The target is the thiamine biosynthesis protein ThiS.

Target sequence: MEILLNGEIYKIPENYALSDLIMRLNLQEKRIAVEINEDIIPRSQYIHRCLQSGDKVEIVHAIGGGSN

Starting antibody, heavy chain (HC) then light chain (LC), each numbered sequentially: VH: QVQLVQSGAEVKKPGASVKVSCKASGYTYPNDEISWVRQAPGQGIEWMGWIILYDGATNYAQKVQGRVTMTTDRSTSTAYMDLRSLRSDDTAVYYCARDRLVFSLGGSTRISFYVWGQGTTVTVSS VL: DVVMTQSPLSLPVTLGQPASISCRSSQSSLLFGVNNYLNWFQQRPGQSPRRLIYKVSNRDSGVPDRFSGSGSGTDFTLKISRVEAEDVGFYYCMQLLDSTYTFGGGTKVEIK

Here is the predicted structure of the unmutated complex.
């Protein structure tokens, strides 16, 4: 199945959780913010959020050079 | 620079199996994907399936579903395509080709089939 | 299943003249509101294919600017503005849709 990840088509297996994607991208130790279809997903929910075909996933730094 | 080196030519009889290898030289990325395609003599290119190097997840073309198995060995940077129950119309040059998802927290870029192996000729004859 | 139809199957051209290759998909791949993931490949005799164009119109690194891609929806075109002797070979379109790749049937470009 396919998702849009930070503006690009990304292939994923069936029954893939957001936590699986985070581990595949090696982001488990980084401070990030995740949106799926414009909804913010809290880190505590990564393991529970099953990705679906057509999901628009945005992953950004939670603590970048932005001081606010 | 990544290069893909495939195993040598094979001659098989109908009903046999063939296993083609595809070894990446240079740096290996776990998020890369390998596709297998084939080209029968004088014919076009047919996609057979892909495998994700990180977790071994696969997707096979319907025409070869049930006869093909794709695997990886991360320790040797090698992908394999095993085609069983060979028929004469499986005679082709088999290619591996590599996809990369270039992930960035500011954006991503998919680079599909950016490098190809040299091809492996498989001949199936009685 | 997606079907990719290329035309013409054979394209004899005169050196220095333009060439145009058409590719039609049986299905659009406008996923997520983005353009189709359509690629063009060149295969010279006895060689592995190489990518020329990705995402409809983007030239790959090292591809001469005489190659251009265009199209939308289900209809796509590869153009060579001035054919050179090194352009002889087969050309294939390929679409990514629903986690599968589908190639067109190919177009043979040759010098007449």
């Amino acid at each position: 199945m396919e998702i849009l990840l930070n503006g690009e088509i990304y292939k994923i297996p069936e029954n893939y959780a957001l936590s699986d994607l985070i581990m595949r991208l090696n982001l488990q130790e980084k401070r990030i913010a995740v949106e799926i279809n414009e909804d913010i997903i809290p880190r505590s929910q990564y393991i529970h959020r099953c990705l679906q075909s057509g999901d628009k996933v945005e992953i950004v730094h939670a603590i970048g050079g932005g001081s606010n | 620079q990544v290069q893909l080196v495939q195993s040598g030519a094979e001659v098989k009889k109908p009903g046999a199996s063939v296993k083609v290898s595809c070894k990446a030289s240079g740096y290996t990325y776990p998020n890369d994907e390998i596709s297998w395609v084939r080209q029968a003599p004088g014919q076009g290119i047919e996609w057979m399936g892909w495998i994700i190097l990180y977790d071994g997840a696969t997707n096979y073309a319907q025409k070869v579903q049930g006869r093909v198995t794709m695997t990886t060995d991360r320790s040797t940077s090698t992908a394999y395509m095993d085609l069983r129950s060979l028929r004469s119309d499986d005679t082709a040059v088999y290619y591996c080709a590599r996809d990369r998802l270039v992930f960035s927290l500011g954006g991503s870029t998919r680079i599909s089939f950016y490098v190809w192996g040299q091809g492996t000729t498989v001949t199936v004859s009685s | 299943d997606v079907v990719m139809t290329q035309s013409p199957l054979s394209l004899p051209v005169t050196l220095g003249q333009p060439a145009s290759i058409s590719c039609r998909s049986s299905q659009s791949s406008l996923l997520f509101g983005v353009n189709n993931y359509l690629n063009w490949f060149q295969q010279r005799p006895g060689q592995s294919p190489r990518r020329l164009i990705y995402k409809v119109s983007n030239r790959d690194s090292g591809v001469p600017d005489r190659f251009s891609g265009s199209g939308s929806g289900t209809d796509f075109t590869l153009k060579i503005s001035r054919v050179e002797a090194e352009d002889v070979g087969f050309y294939y379109c390929m679409q990514l849709l629903d986690s599968t790749y589908t190639f067109g049937g190919g177009t043979k470009v040759e010098i007449k």

The structures here are computed, and every change in binding is a model's forecast, not a laboratory result.

What does F103K do in HC CDR3, where Phe103 of the starting design, the first running best, packs against the target's Leu5, Asn6, Leu25 and Leu27? It is expected to reduce affinity, so the starting design remains the running best. The model finds no reliable placement for Lys103. A likely reason is that a charged side chain is a poor substitute for an aromatic one among leucines.

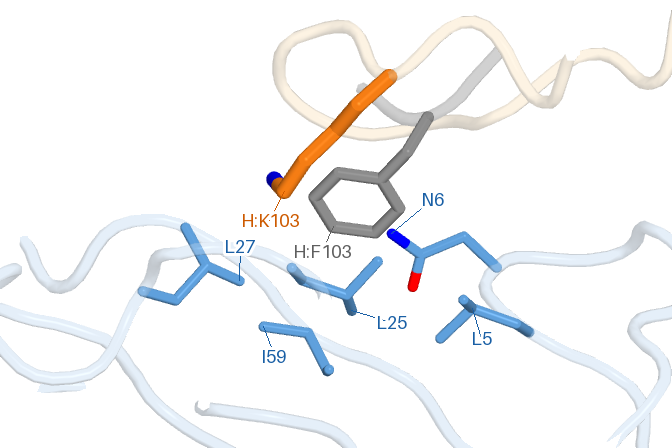
HC F103K beside the target's Leu5, Asn6, Leu25, Leu27 and Ile59, with the old side chain in gray, the new one in orange and the target's residues in blue. Dashes in these pictures mark polar contacts in a single prediction; a bond that most other predictions lack is treated as absent in the text.

Two positions along the same loop, HC Leu105 touches the target's Ile59, Val60 and His61. What follows from L105F? This replacement is expected to enhance affinity, and it becomes the running best. Phe105 keeps all three contacts and adds the target's Ile32, probably because the larger aromatic ring covers more nonpolar surface. Elsewhere, the model loses a salt bridge from HC Asp99 and a hydrogen bond from LC Tyr101, both to the target's Lys11.

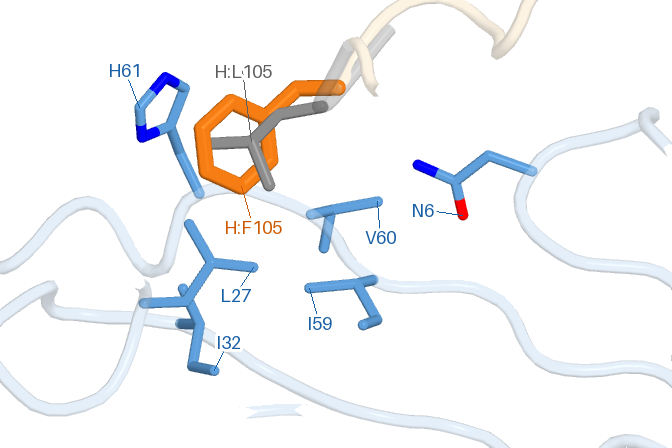
HC L105F with the target's Asn6, Leu27, Ile32, Ile59, Val60 and His61.

Can three HC replacements be combined: Y54D and A57V in CDR2, with F105L in CDR3? Tyr54 rests on the target's Arg24, Ala57 on its Pro13, and Phe105 on the Ile32, Ile59, Val60 and His61 patch. Together they are expected to reduce affinity greatly, and the running best stands. No new side chain is placed dependably, so blame cannot be divided, though F105L does undo the gain in size just made and may contribute.

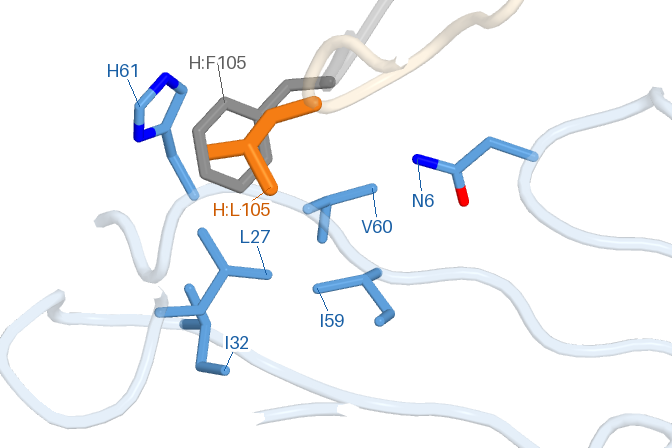
HC F105L with the target's Asn6, Leu27, Ile32, Ile59, Val60 and His61.

How much does HC Arg110 in CDR3 matter, if R110S is tried alone? Arg110 packs on the target's Glu8, bonds to it through its own backbone, and reaches the backbone of Ile9 with its side chain, while sitting near the like-charged Lys11. The trial is expected to reduce affinity, so Arg110 stays. Ser110 keeps both contacts with Glu8 but not the hydrogen bond to Ile9, a loss that may explain the result.

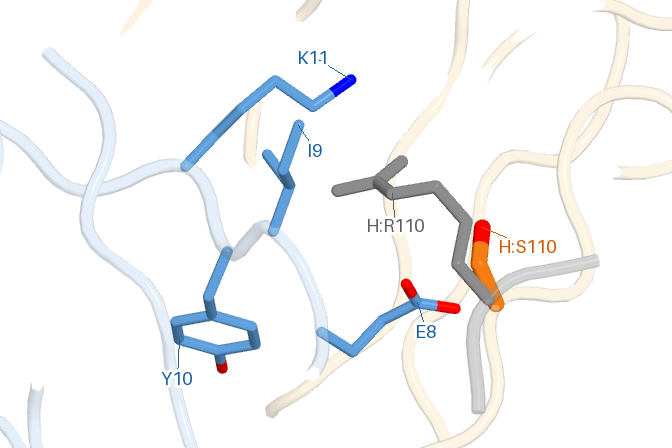
HC R110S with the target's Glu8, Ile9, Tyr10 and Lys11.

What if Y54H, L101G and S108N in HC are joined by Y101D in LC CDR3? Tyr54 packs on the target's Arg24, Leu101 on its Tyr10, and LC Tyr101 only grazes Lys11. Ser108 hydrogen-bonds to Leu5 and Asn6 and packs on Glu8 and Tyr10. A large drop in affinity is expected, and the set is dropped. None of the four new residues has a trustworthy position. Glycine at 101 removes a nonpolar side chain, which may hurt, but no replacement is tested separately.

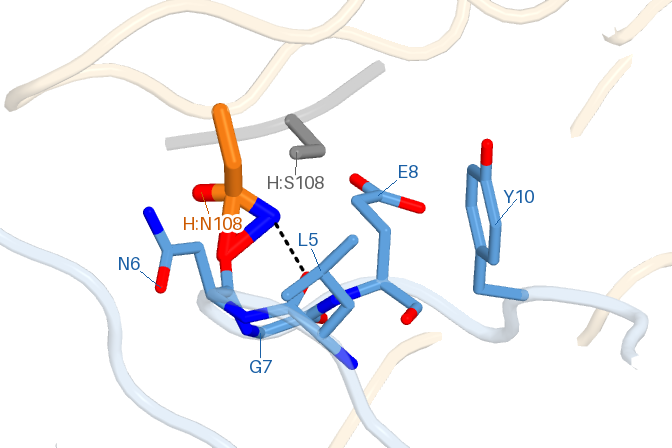
HC S108N with the target's Leu5, Asn6, Gly7, Glu8 and Tyr10.

Do smaller side chains suffice, with F103S and T109S in HC CDR3 and S99A in LC CDR3? Phe103 packs on the target's Leu5, Asn6, Leu25, Leu27 and Ile59, and its backbone bonds to Tyr10; Thr109 just meets Glu8; LC Ser99 hydrogen-bonds to Glu2. The trio is expected to reduce affinity greatly and is not kept. The model is unsure where the new residues lie. Serine is too small and polar to replace Phe103's packing, a plausible but unisolated cause.

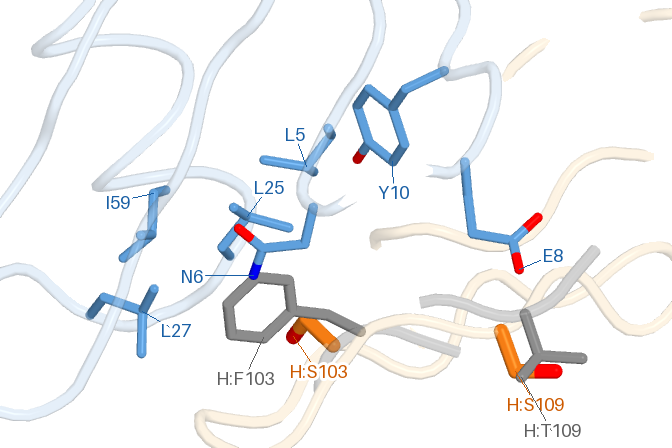
HC F103S and T109S with the target's Leu5, Asn6, Glu8, Tyr10, Leu25, Leu27 and Ile59.

What do larger side chains bring, with A57I in HC CDR2, Y37W in LC CDR1 and L96Y in LC CDR3? Ala57 touches the target's Pro13, LC Tyr37 bonds to Glu8 and packs on it and Ile9, and LC Leu96 meets Ile9. Together they are expected to enhance affinity, and all three enter the running best. Ile57 now reaches Lys11, Ile12 and Pro13; Trp37 covers Leu4 and Ile9; Tyr96 packs on Glu2, Ile9 and Lys11 and hydrogen-bonds to Glu2. Added contact surface probably helps, though the binder also shifts and the credit is shared.

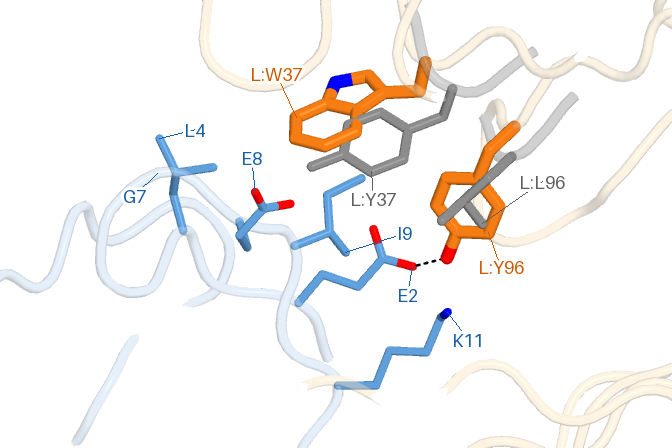
LC Y37W and L96Y with the target's Glu2, Leu4, Gly7, Glu8, Ile9 and Lys11.

In this shifted pose HC Phe103 packs on the target's Leu5, Asn6, Glu8 and Tyr10. Does F103I alone change anything? Affinity is expected to stay about the same, and the running best keeps Phe103. Ile103 holds on to Leu5 and Asn6 but loses the other two contacts. Since isoleucine is also nonpolar, it may preserve what matters most here.

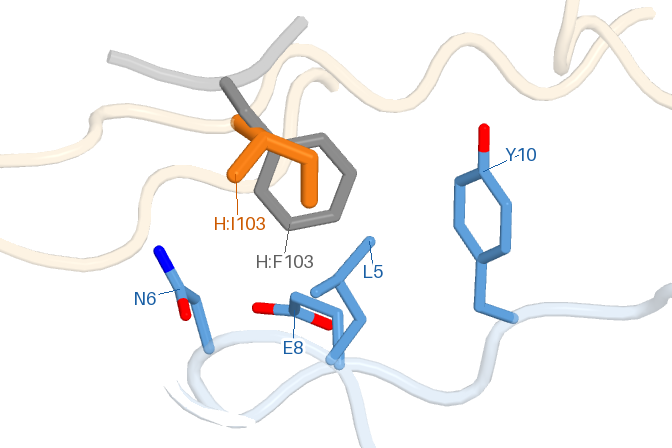
HC F103I with the target's Leu5, Asn6, Glu8 and Tyr10.

Can a residue with no steady target contact still matter, as when G33D alters LC CDR1? Yes: this single replacement is expected to reduce affinity greatly, and Gly33 stays. Asp33 has no reliable modelled position. The contacts do not explain the loss; perhaps a larger, charged residue disturbs the loop itself.

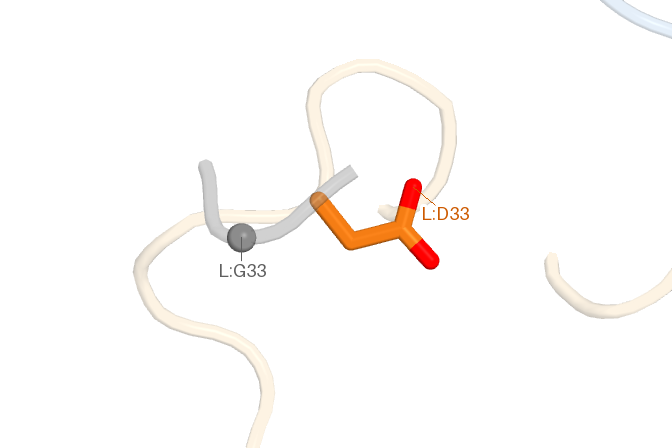
LC G33D, with the variant laid onto the earlier design's pose and no target residue close enough to be drawn.

What becomes of four HC replacements, I52P and D55Y in CDR2 with F105W and G106L in CDR3? Ile52 packs on the target's Lys11. Asp55 touches Pro13 and pairs with Arg24. Phe105 covers Asn6, Leu25, Leu27 and Ile59 and shares a backbone hydrogen bond with His61, while Gly106 has no steady contact. A large loss of affinity is expected, so none is adopted. The new residues cannot be placed with confidence. Losing the charge pairing at 55 may contribute, but the trial cannot separate the four.

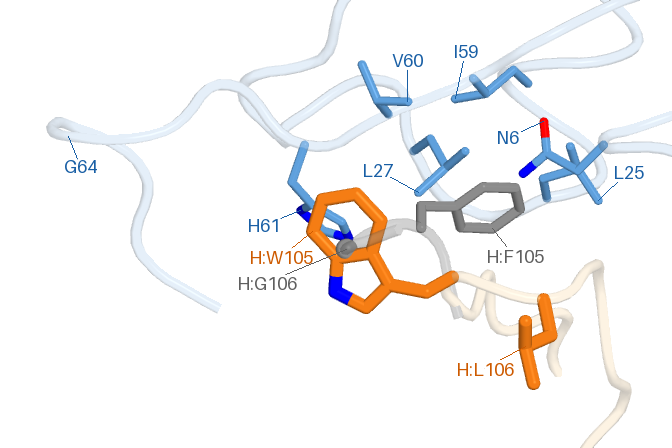
HC F105W and G106L with the target's Asn6, Leu25, Leu27, Ile59, Val60, His61 and Gly64.

How does the interface take N31G and F103V in HC, with Y96H and S99G in LC? Asn31 packs on the target's Tyr10; Phe103 on Leu5, Asn6, Glu8 and Tyr10; LC Tyr96 on Glu2, Ile9 and Lys11, with a hydrogen bond to Glu2 that LC Ser99 also makes. The combination is expected to reduce affinity greatly, and the running best is unchanged. No new contacts can be trusted. Most of these side chains shrink, which may sacrifice contact, but no single culprit emerges.

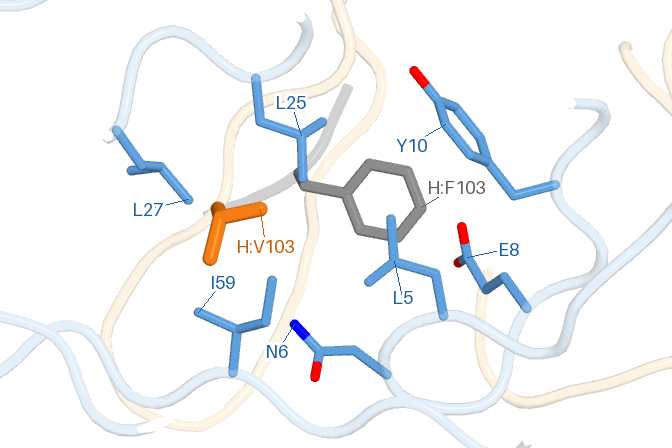
HC F103V with the target's Leu5, Asn6, Glu8, Tyr10, Leu25, Leu27 and Ile59.

Can charge replace nonpolar contact, with T109Y in HC, and L31E and Y96R in LC? Thr109 has no steady contact, LC Leu31 packs on the target's Ile9, and LC Tyr96 meets Glu2, Ile9 and Lys11. Affinity is expected to fall greatly, and the three are rejected. Arg96 gains a salt bridge with Glu8, but Glu31 and Tyr109 touch nothing steadily and the pose shifts. One new charge pair probably does not repay the lost packing.

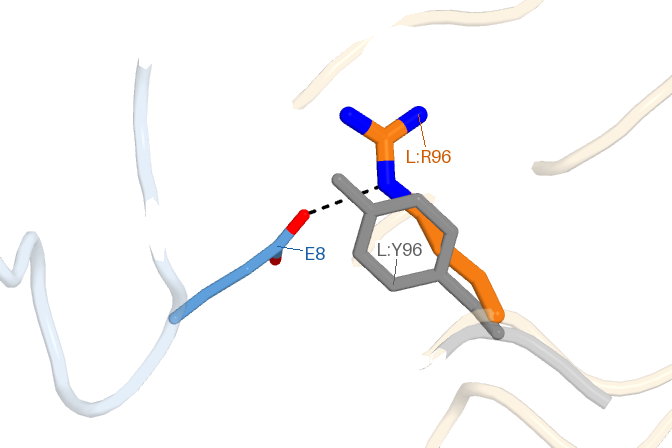
LC Y96R with the target's Glu8, the old binder being laid onto the new pose.

What about two tyrosines and an alanine in HC: D55Y, F103A and R110Y? Asp55 packs on the target's Pro13 and pairs with Arg24, Phe103 covers Leu5, Asn6, Glu8 and Tyr10, and Arg110 now packs on and pairs with Glu8. Together they are expected to reduce affinity greatly, leaving the running best in place. Tyr55 does gain packing and a hydrogen bond with the target's Tyr16, and Tyr110 still packs on Glu8. Ala103, however, makes no steady contact, probably because it is too short.

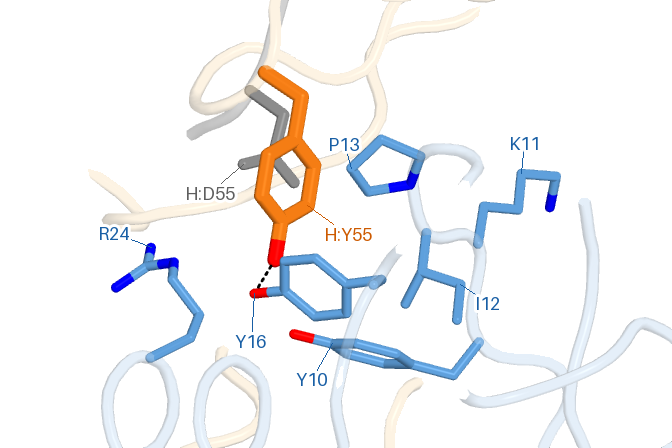
HC D55Y with the target's Tyr10, Lys11, Ile12, Pro13, Tyr16 and Arg24.

Would D55T and F103L in HC, with Y96V in LC, fare differently? They alter the Asp55 pairing with the target's Arg24, the Phe103 packing on Leu5, Asn6, Glu8 and Tyr10, and the Tyr96 contacts with Glu2, Ile9 and Lys11. Affinity is expected to drop greatly, and the trio is discarded. The new placements are uncertain. Threonine cannot supply Asp55's charge and valine cannot hydrogen-bond through its side chain, so either might matter.

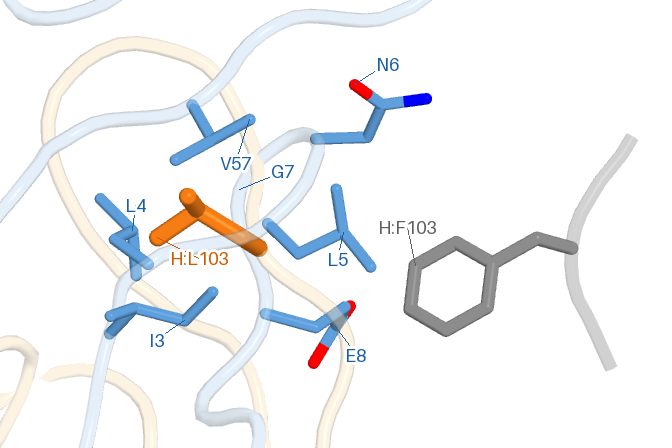
HC F103L, with the variant laid onto the earlier design's pose, near the target's Ile3, Leu4, Leu5, Asn6, Gly7, Glu8 and Val57.

What happens when F103I returns with R110S and F113T in HC, and D98Q in LC? Phe103 still packs on the target's Leu5, Asn6, Glu8 and Tyr10, and Arg110 pairs with Glu8; HC Phe113 and LC Asp98 have no steady contact. The set is expected to enhance affinity, and all four join the running best. Ile103 keeps every Phe103 contact, Ser110 still packs on Glu8, and the backbone of HC Ser104 gains a hydrogen bond to Asn6. That bond may help, but the contacts do not show which replacement deserves credit.

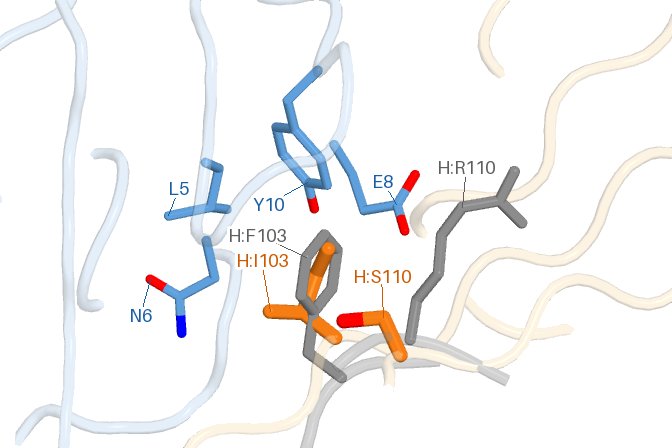
HC F103I and R110S with the target's Leu5, Asn6, Glu8 and Tyr10.

Is there room for N31G, I52L, I103T and G106N, all in HC? Asn31 packs on the target's Tyr10, Ile52 on Lys11, and Ile103 on Leu5, Asn6, Glu8 and Tyr10, while Gly106 lies just beside His61. The four are expected to reduce affinity greatly and are not carried forward. Leu52 still meets Lys11, but Thr103 keeps only Asn6. Its smaller, more polar side chain is a likely weakness, though not an isolated one.

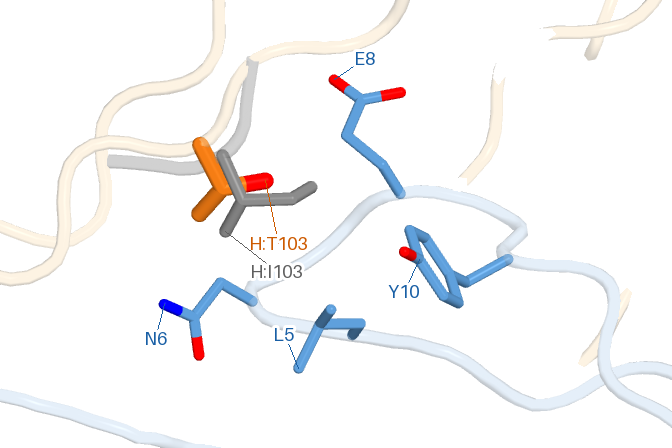
HC I103T with the target's Leu5, Asn6, Glu8 and Tyr10.

What if I57A and F105L in HC and W37Y in LC restore starting residues, while Y96E in LC brings a new one? Ile57 packs on the target's Lys11, Ile12 and Pro13; Phe105 on Asn6, Leu25, Leu27 and Ile59; LC Trp37 on Leu4 and Ile9; LC Tyr96 on Glu2, Ile9 and Lys11. A large loss of affinity is expected, and the running best holds. Ala57 touches nothing steadily, Leu105 covers less, and Tyr37 loses Leu4. Glu96 pairs with Lys11 but sits near the like-charged Glu2, a probable penalty.

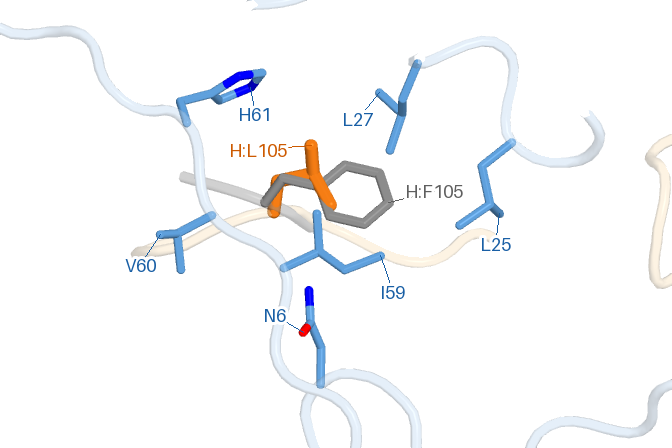
HC F105L with the target's Asn6, Leu25, Leu27, Ile59, Val60 and His61.

The overall best is therefore the design with L105F, A57I, F103I, R110S and F113T in HC and Y37W, L96Y and D98Q in LC, predicted to bind far better than the start, with moderate confidence in its modelled interface.

Final sequence: VH: QVQLVQSGAEVKKPGASVKVSCKASGYTYPNDEISWVRQAPGQGIEWMGWIILYDGITNYAQKVQGRVTMTTDRSTSTAYMDLRSLRSDDTAVYYCARDRLVISFGGSTSISTYVWGQGTTVTVSS VL: DVVMTQSPLSLPVTLGQPASISCRSSQSSLLFGVNNWLNWFQQRPGQSPRRLIYKVSNRDSGVPDRFSGSGSGTDFTLKISRVEAEDVGFYYCMQYLQSTYTFGGGTKVEIK

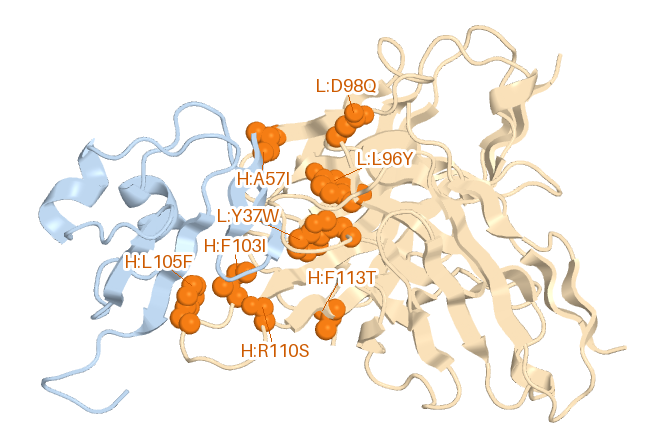
The whole final complex, with the target in pale blue, the binder in pale orange, and the side chains that differ from the start as orange spheres.

So what does this target want from a binder? The predictions favor a nonpolar HC CDR3 tip. At 105, phenylalanine beats leucine in a direct comparison. At 103, phenylalanine and isoleucine look equivalent, lysine is worse, and serine, alanine, threonine, valine and leucine appear only in losing combinations.

Around the target's Lys11 and Pro13, isoleucine at HC 57 is favored, though only as part of a group. HC Asp55 pairs with the target's Arg24, and both trials that keep the pose readable or not after replacing it lose, always alongside other changes. In LC, Trp37 and Tyr96 arrive together in a gain; histidine, arginine, valine and glutamate at 96 all fall in losing sets.

HC 110 depends on context: serine loses alone in an earlier design, yet belongs to a later winning group. The clearest things to avoid are lysine at HC 103 and aspartate at LC Gly33, each predicted to hurt by itself.